# Recognizing a PilZ domain with a helical minibinder

How can a binder made of helices fit a surface made of strands and loops? The site on this PilZ domain-containing protein mixes aromatic and aliphatic side chains with backbone groups that need hydrogen-bond partners once water is displaced. A binder has to cover the nonpolar surface while satisfying those polar groups.

Target sequence: MMAKSGVIQISIPDRKTLQACYMPAISGGGLFVCTDKKVSLGDEVFVLANLPGQSQKIPLTGKVVWISYKQMGDKPQGFAMQLSGEKGNYYKNEAEKLLAGSMSLDCLSFTM

Starting minibinder, 67 residues: SKKEFKILRYNVDFAFEVIKKNPKVSKEAKRLAKELKKLAKKGDEKDIDKMLKISNKLLDLLMKAQQ

A model of the two together, with the target as the first chain:
């Protein structure tokens, strides 16, 4: 583990949050992870993240492709990861469905 | 620092990969990526804070590119 540290977890409770951290322009899908944990360029990282409307966290793996090494104003410290593998592909597909506006949070959440 | 400079150079290289694959990326993002690359080529550590500001603005624009 070391500075590669324990499991990083993030909570993505709604579409607004997903839109703020999901990066469709990254091949395979990308996720910006707000954290003060240190990562290195090109590291493979493991992140537990949910999708809006789901409480279960999905185990995501991927490579660090961007590092924001300190917070500046309201720009958070963290990194972007390029998603990979079956779980990454699943996350990408579901995230893109949610962000395409084909369904509302009412379809995915407790409301209604 | 040398580590910060290395991170910023890596970020700009990635930004260009994204821009090439996404023609709908804003003209401002393209301009910022070119400026950051120019500063990275110059390699002057005095520019690191300026480069960081450009890098953060560039990331924000890249994340807004939904197409």
């Amino acid at each position: 583990m070391m500075a590669k540290s324990g499991v990083i977890q993030i909570s993505i409770p709604d579409r607004k949050t997903l839109q703020a951290c999901y990066m469709p322009a990254i091949s395979g899908g990308g996720l910006f992870v707000c954290t003060d944990k240190k990562v290195s360029l090109g590291d493979e990282v493991f992140v537990l993240a949910n999708l809006p409307g789901q409480s279960q966290k999905i185990p995501l793996t991927g490579k660090v492709v961007w590092i924001s090494y300190k917070q500046m104003g309201d720009k958070p410290q963290g990194f972007a990861m390029q998603l990979s593998g079956e779980k990454g592909n699943y996350y990408k597909n579901e995230a893109e469905k949610l962000l395409a506006g084909s369904m509302s949070l009412d379809c995915l959440s407790f409301t209604m | 620092s040398k580590k910060e400079f290395k991170i910023l150079r890596y970020n700009v290289d990635f930004a260009f990969e994204v821009i090439k694959k996404n023609p709908k990326v804003s003209k401002e993002a393209k301009r910022l990526a070119k400026e950051l690359k120019k500063l990275a080529k110059k390699g002057d550590e005095k520019d690191i804070d300026k480069m960081l500001k450009i890098s953060n603005k560039l990331l924000d624009l890249l994340m807004k590119a939904q197409q």

All structures and effects on binding described here are computed predictions, not measurements.

In the starting model, binder helix 1 lies along the target strand around Trp66 and reaches Tyr69 in the following loop. Helix 3 also meets Trp66, along with Phe32 and several loop residues. Each variant is made from the current lead, initially the starting design, and is compared with it.

## F14W

With F14W, predicted binding is weaker, and the starting design remains the current lead. Binder Phe14, in helix 1, rests against target Ile26, Val65 and Trp66. Tryptophan keeps these partners and also reaches Met23. The larger ring may fit the patch less comfortably, so an extra contact need not be an improvement.

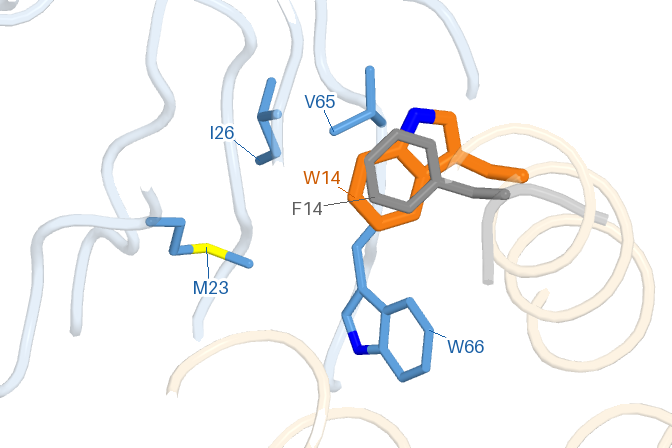
Close-up of F14W, with the old side chain in gray, the new one in orange, and target Met23, Ile26, Val65 and Trp66 in blue. These views use one predicted model apiece and draw its polar contacts as dashes; only those that persist from model to model count as bonds in the text.

## L8F

Predicted affinity increases with L8F, and this variant becomes the current lead. Leucine and phenylalanine at this helix 1 position both contact target Tyr69, while binder Leu52 loses its contact with target Lys70. An aromatic ring may complement the tyrosine better than a branched aliphatic group does.

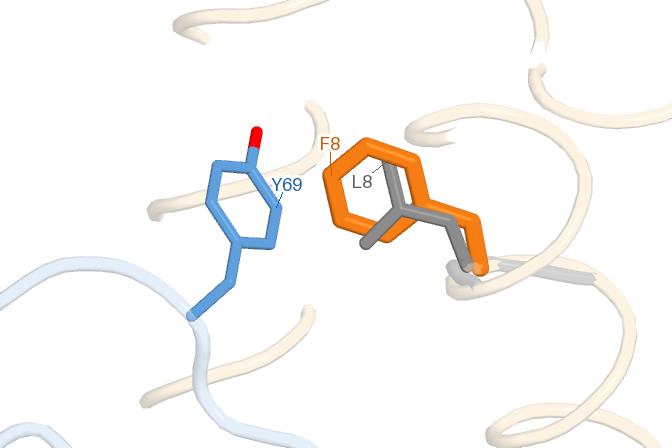
The L8F mutation beside target Tyr69.

## L62F

The L62F variant is predicted to bind worse and is set aside. Binder Leu62, in helix 3, only grazes target Ala25 and Trp66, and phenylalanine retains just the marginal contact with Trp66. The ring apparently adds bulk without finding more surface to cover.

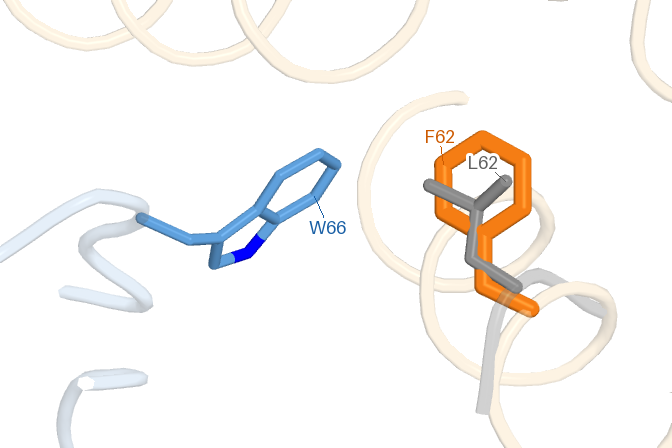
The L62F mutation with target Trp66.

## I7M

I7M makes predicted binding much weaker, so isoleucine stays. At this helix 1 position, both side chains meet target Leu41, Ile67 and Tyr69. Elsewhere, binder Phe8 loses contact with Tyr69, and binder Tyr10 loses its hydrogen bond to the backbone of target Val64. Binder Leu52 and Leu62 gain contacts with target Lys70 and Trp66, respectively, but these do not compensate. The stiffer, β-branched isoleucine may seat the helix in a way that flexible methionine cannot.

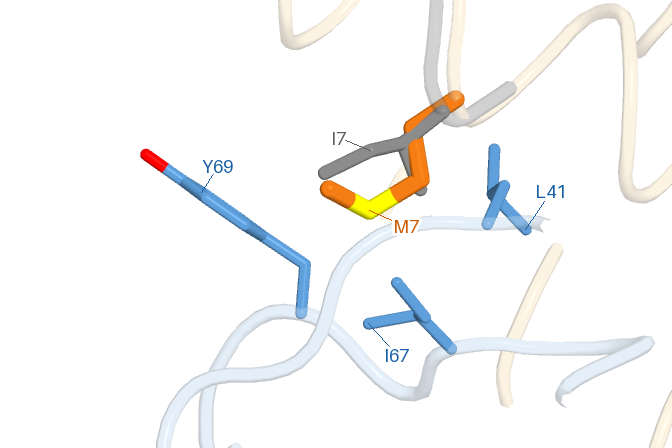
The I7M mutation among target Leu41, Ile67 and Tyr69.

## N11G

Predicted affinity decreases sharply with N11G, which is not kept. Binder Asn11, in helix 1, lies against target Trp66 and hydrogen-bonds to the backbone of Ile67. With glycine, the binder cannot be placed reliably. Removing the amide takes away a partner for the target strand, and glycine also tends to destabilize helices, so either effect could contribute.

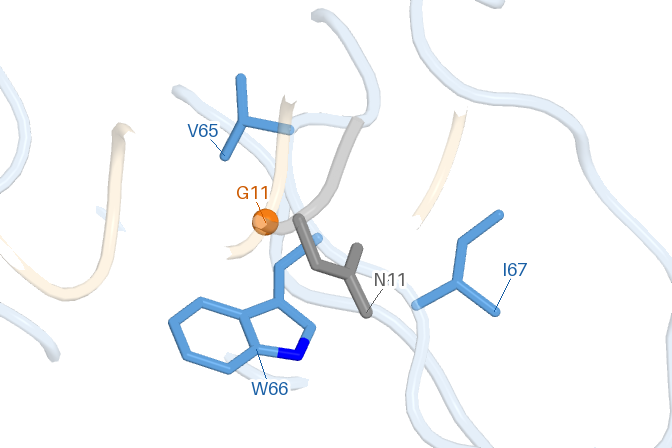
The N11G mutation near target Val65, Trp66 and Ile67.

## L58M

The L58M variant is predicted to bind much worse, and the current lead stands. Binder Leu58, in helix 3, sits against target Trp66, as does the methionine that replaces it. The contacts do not explain so large a loss, though the branched shape of leucine may matter.

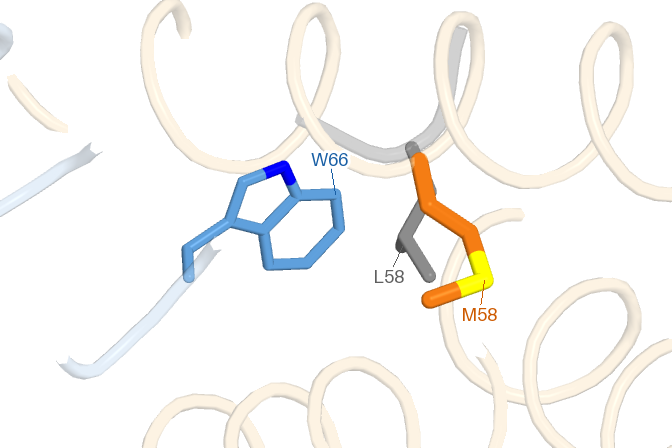
The L58M mutation beside target Trp66.

## S55Q

Predicted binding is stronger with S55Q, which joins L8F in the current lead. Binder Ser55, in helix 3, scarcely reaches target Trp66, whereas the longer glutamine settles against it. Neighboring binder Asn56 also gains a contact with target Met72. Glutamine plausibly fills a gap beside the indole ring while keeping a polar tip that tolerates water.

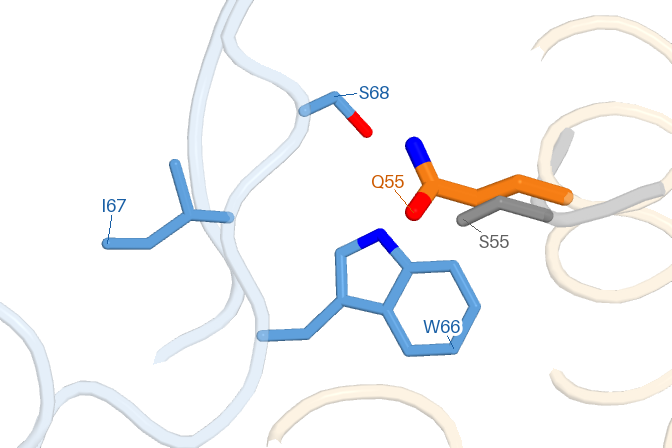
The S55Q mutation with target Trp66, Ile67 and Ser68.

## E4M

E4M brings a large decrease in predicted affinity and is dropped. In the current lead, Glu4 of helix 1 both lies against target Tyr69 and hydrogen-bonds to it. The methionine variant yields no dependable model of the complex. Methionine offers similar reach but lacks the carboxylate, which suggests that the polar interaction helps locate this end of the helix.

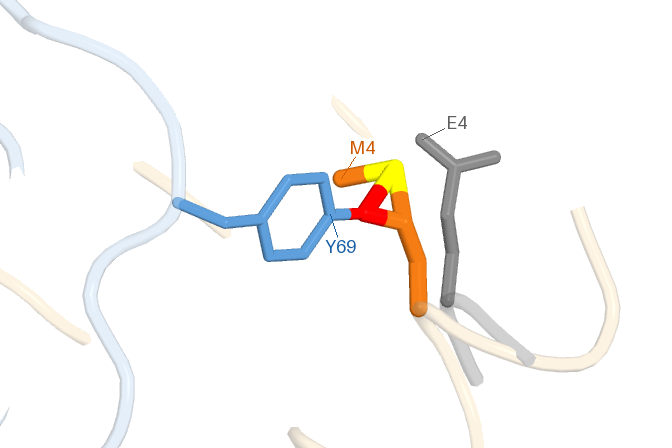
The E4M mutation beside target Tyr69.

## L62Y

With L62Y, predicted binding is much weaker, and leucine is again retained. Binder Leu62 makes only glancing contact with target Trp66, and with tyrosine the binding arrangement becomes uncertain. Taken with L62F, this suggests that aromatic rings suit the position poorly. The hydroxyl may add further crowding or a cost for shedding water.

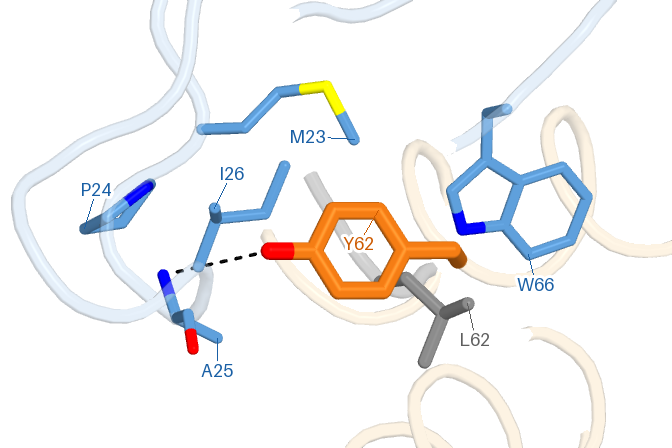
The L62Y mutation with target Met23, Pro24, Ala25, Ile26 and Trp66.

## Q67D

Predicted affinity is essentially unchanged by Q67D, so the current lead stays. Gln67, the binder's C-terminal residue, brushes target Gln19, while aspartate finds no consistent partner. Neither that faint contact nor the added charge appears to count for much.

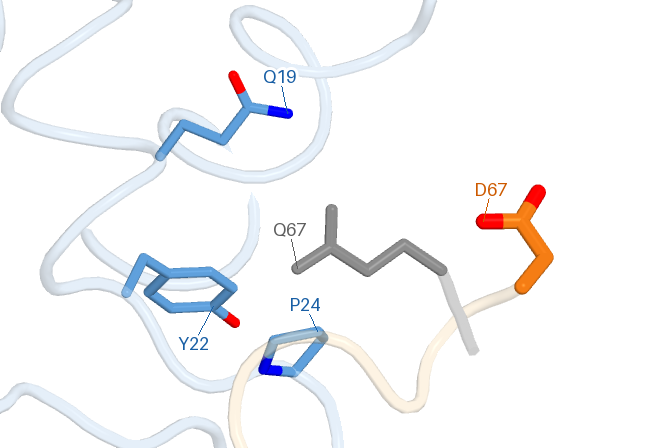
The Q67D mutation near target Gln19, Tyr22 and Pro24.

## I48L

The I48L variant is predicted to bind worse and is not carried forward. Either isomer at this helix 3 position only skims target Tyr69. Binder Lys53 gains a contact with target Met72, but binder Tyr10 loses a hydrogen bond to the backbone of target Gly42. Moving the side-chain branch may shift the binder's helices against each other and so affect the interface indirectly.

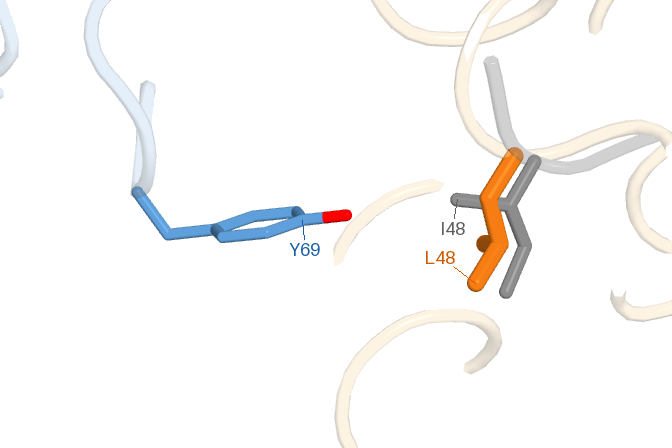
The I48L mutation near target Tyr69.

## Q67S

Q67S leaves predicted binding about the same and is not adopted. The binder's terminal residue trades a faint contact with target Gln19 for one with Pro24. As with aspartate, the result points to a tolerant position.

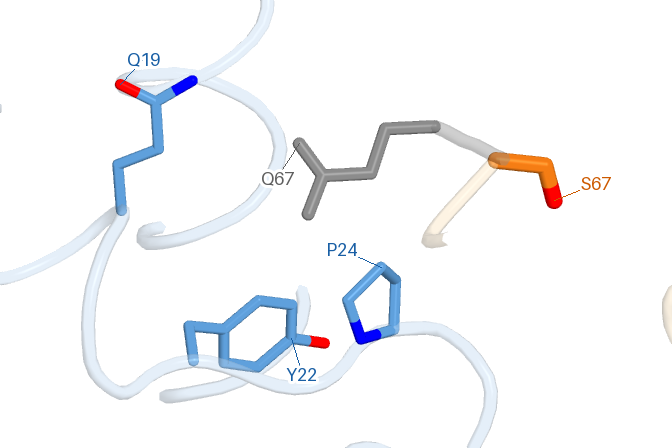
The Q67S mutation with target Gln19, Tyr22 and Pro24.

## K6R

The K6R variant is predicted to bind about as well as the current lead, which keeps lysine. Binder Lys6, in helix 1, lightly touches target Leu41, and arginine makes fuller contact with it. The positive charge is conserved, and the closer approach seems to add little.

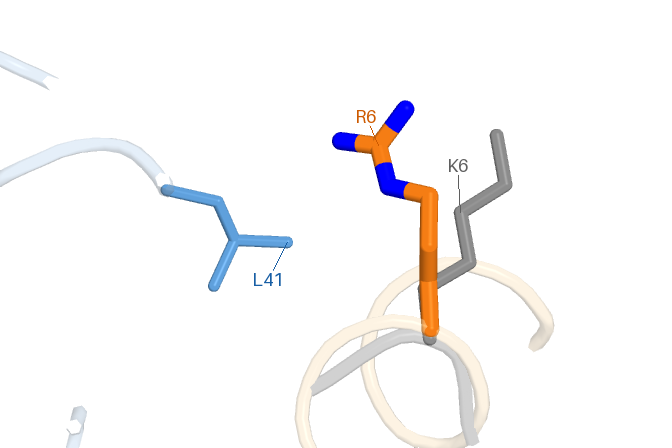
The K6R mutation beside target Leu41.

## Q66G

With Q66G, predicted affinity increases, and the current lead now carries L8F+S55Q+Q66G. Before the mutation, Gln66 in the binder's tail has no persistent target partner. Glycine just reaches target Pro24, and binder Leu62 now sits firmly against target Trp66. Since glycine has no side chain, the benefit may come from backbone freedom that lets the end of helix 3 settle.

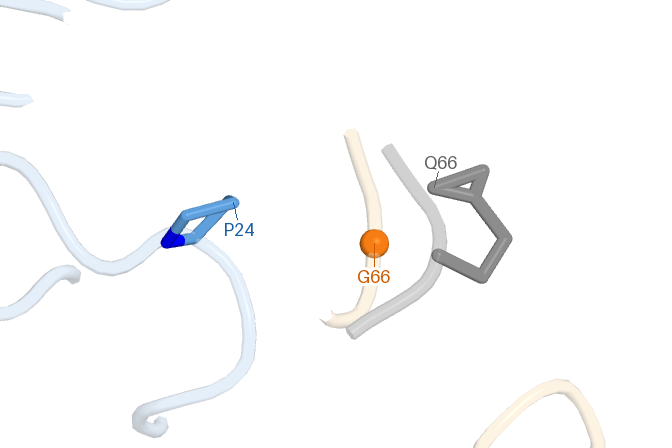
The Q66G mutation near target Pro24.

## E17R

Predicted binding holds level with E17R, and the mutation is not kept. Neither glutamate nor arginine at this helix 1 position engages the target consistently, which probably explains why reversing the charge is tolerated.

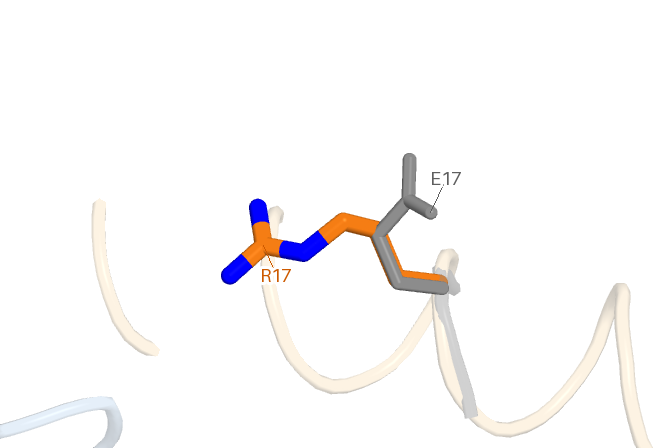
The E17R mutation, with no target residue close enough to be drawn.

## E45P

E45P makes no appreciable difference to predicted affinity, and the current lead is unchanged. Binder position 45 forms no lasting target contact with either residue. Proline usually disrupts helices, but it may be accommodated here because it falls near the start of helix 3.

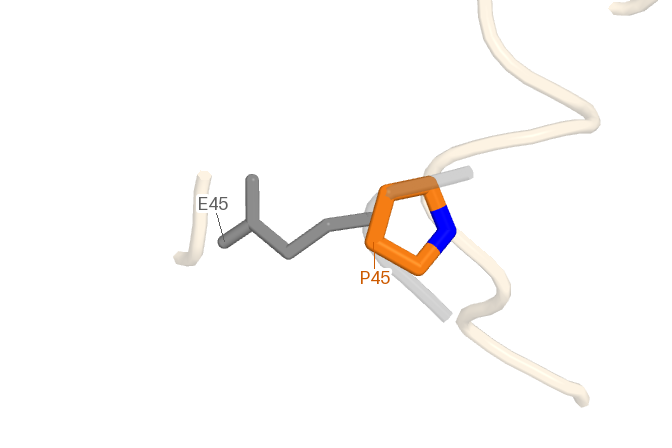
The E45P mutation, with no target residue near enough to appear.

## The design with L8F+S55Q+Q66G

The best design overall carries L8F+S55Q+Q66G. Its predicted binding is much stronger than that of the starting design, and its interface is modelled with confidence.

Final sequence: SKKEFKIFRYNVDFAFEVIKKNPKVSKEAKRLAKELKKLAKKGDEKDIDKMLKIQNKLLDLLMKAGQ

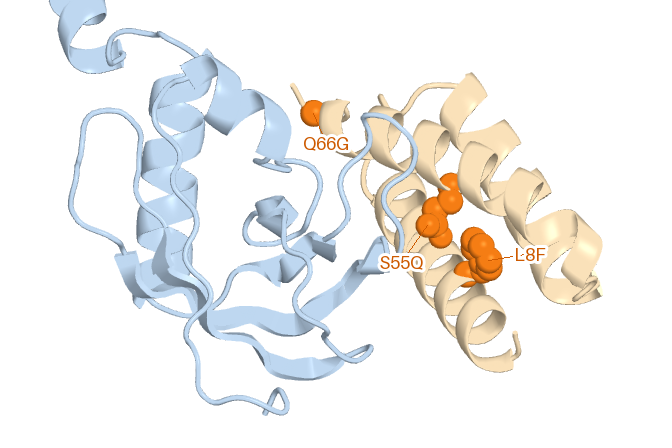
The whole final complex, with the target in pale blue, the binder in pale orange and the side chains that differ from the start as orange spheres.

## What this target asks of a binder

The predictions favor a close-fitting enclosure of target Trp66, built from binder Asn11, Phe14, Gln55, Leu58, Leu59 and Leu62. Shape appears to matter as much as hydrophobicity. Phenylalanine is preferred to tryptophan at 14, glutamine to serine at 55, leucine to methionine at 58, and leucine to phenylalanine or tyrosine at 62.

Around target Tyr69, the favored binder residues are a hydrogen-bonding glutamate at 4, β-branched isoleucines at 7 and 48, and phenylalanine at 8. Phe8 is not among the final model's firm contacts, so its role remains uncertain.

Polar groups appear to set the alignment. In the final model, binder Asn11 hydrogen-bonds to the target backbone at Ile67, Tyr10 does so at Gly42 and Val64, and Asn22 at Ala25. Binder Asp60 forms a salt bridge with target Lys75. Of these binder residues, only Asn11 is tested by mutation.

At the margins, the predictions favor a flexible glycine at binder position 66 and are indifferent to the substitutions tried at 6, 17, 45 and 67. They argue against stripping hydrogen-bonding groups from 4 or 11, adding aromatic bulk at 14 or 62, and treating methionine as a safe replacement for the branched side chains at 7 or 58.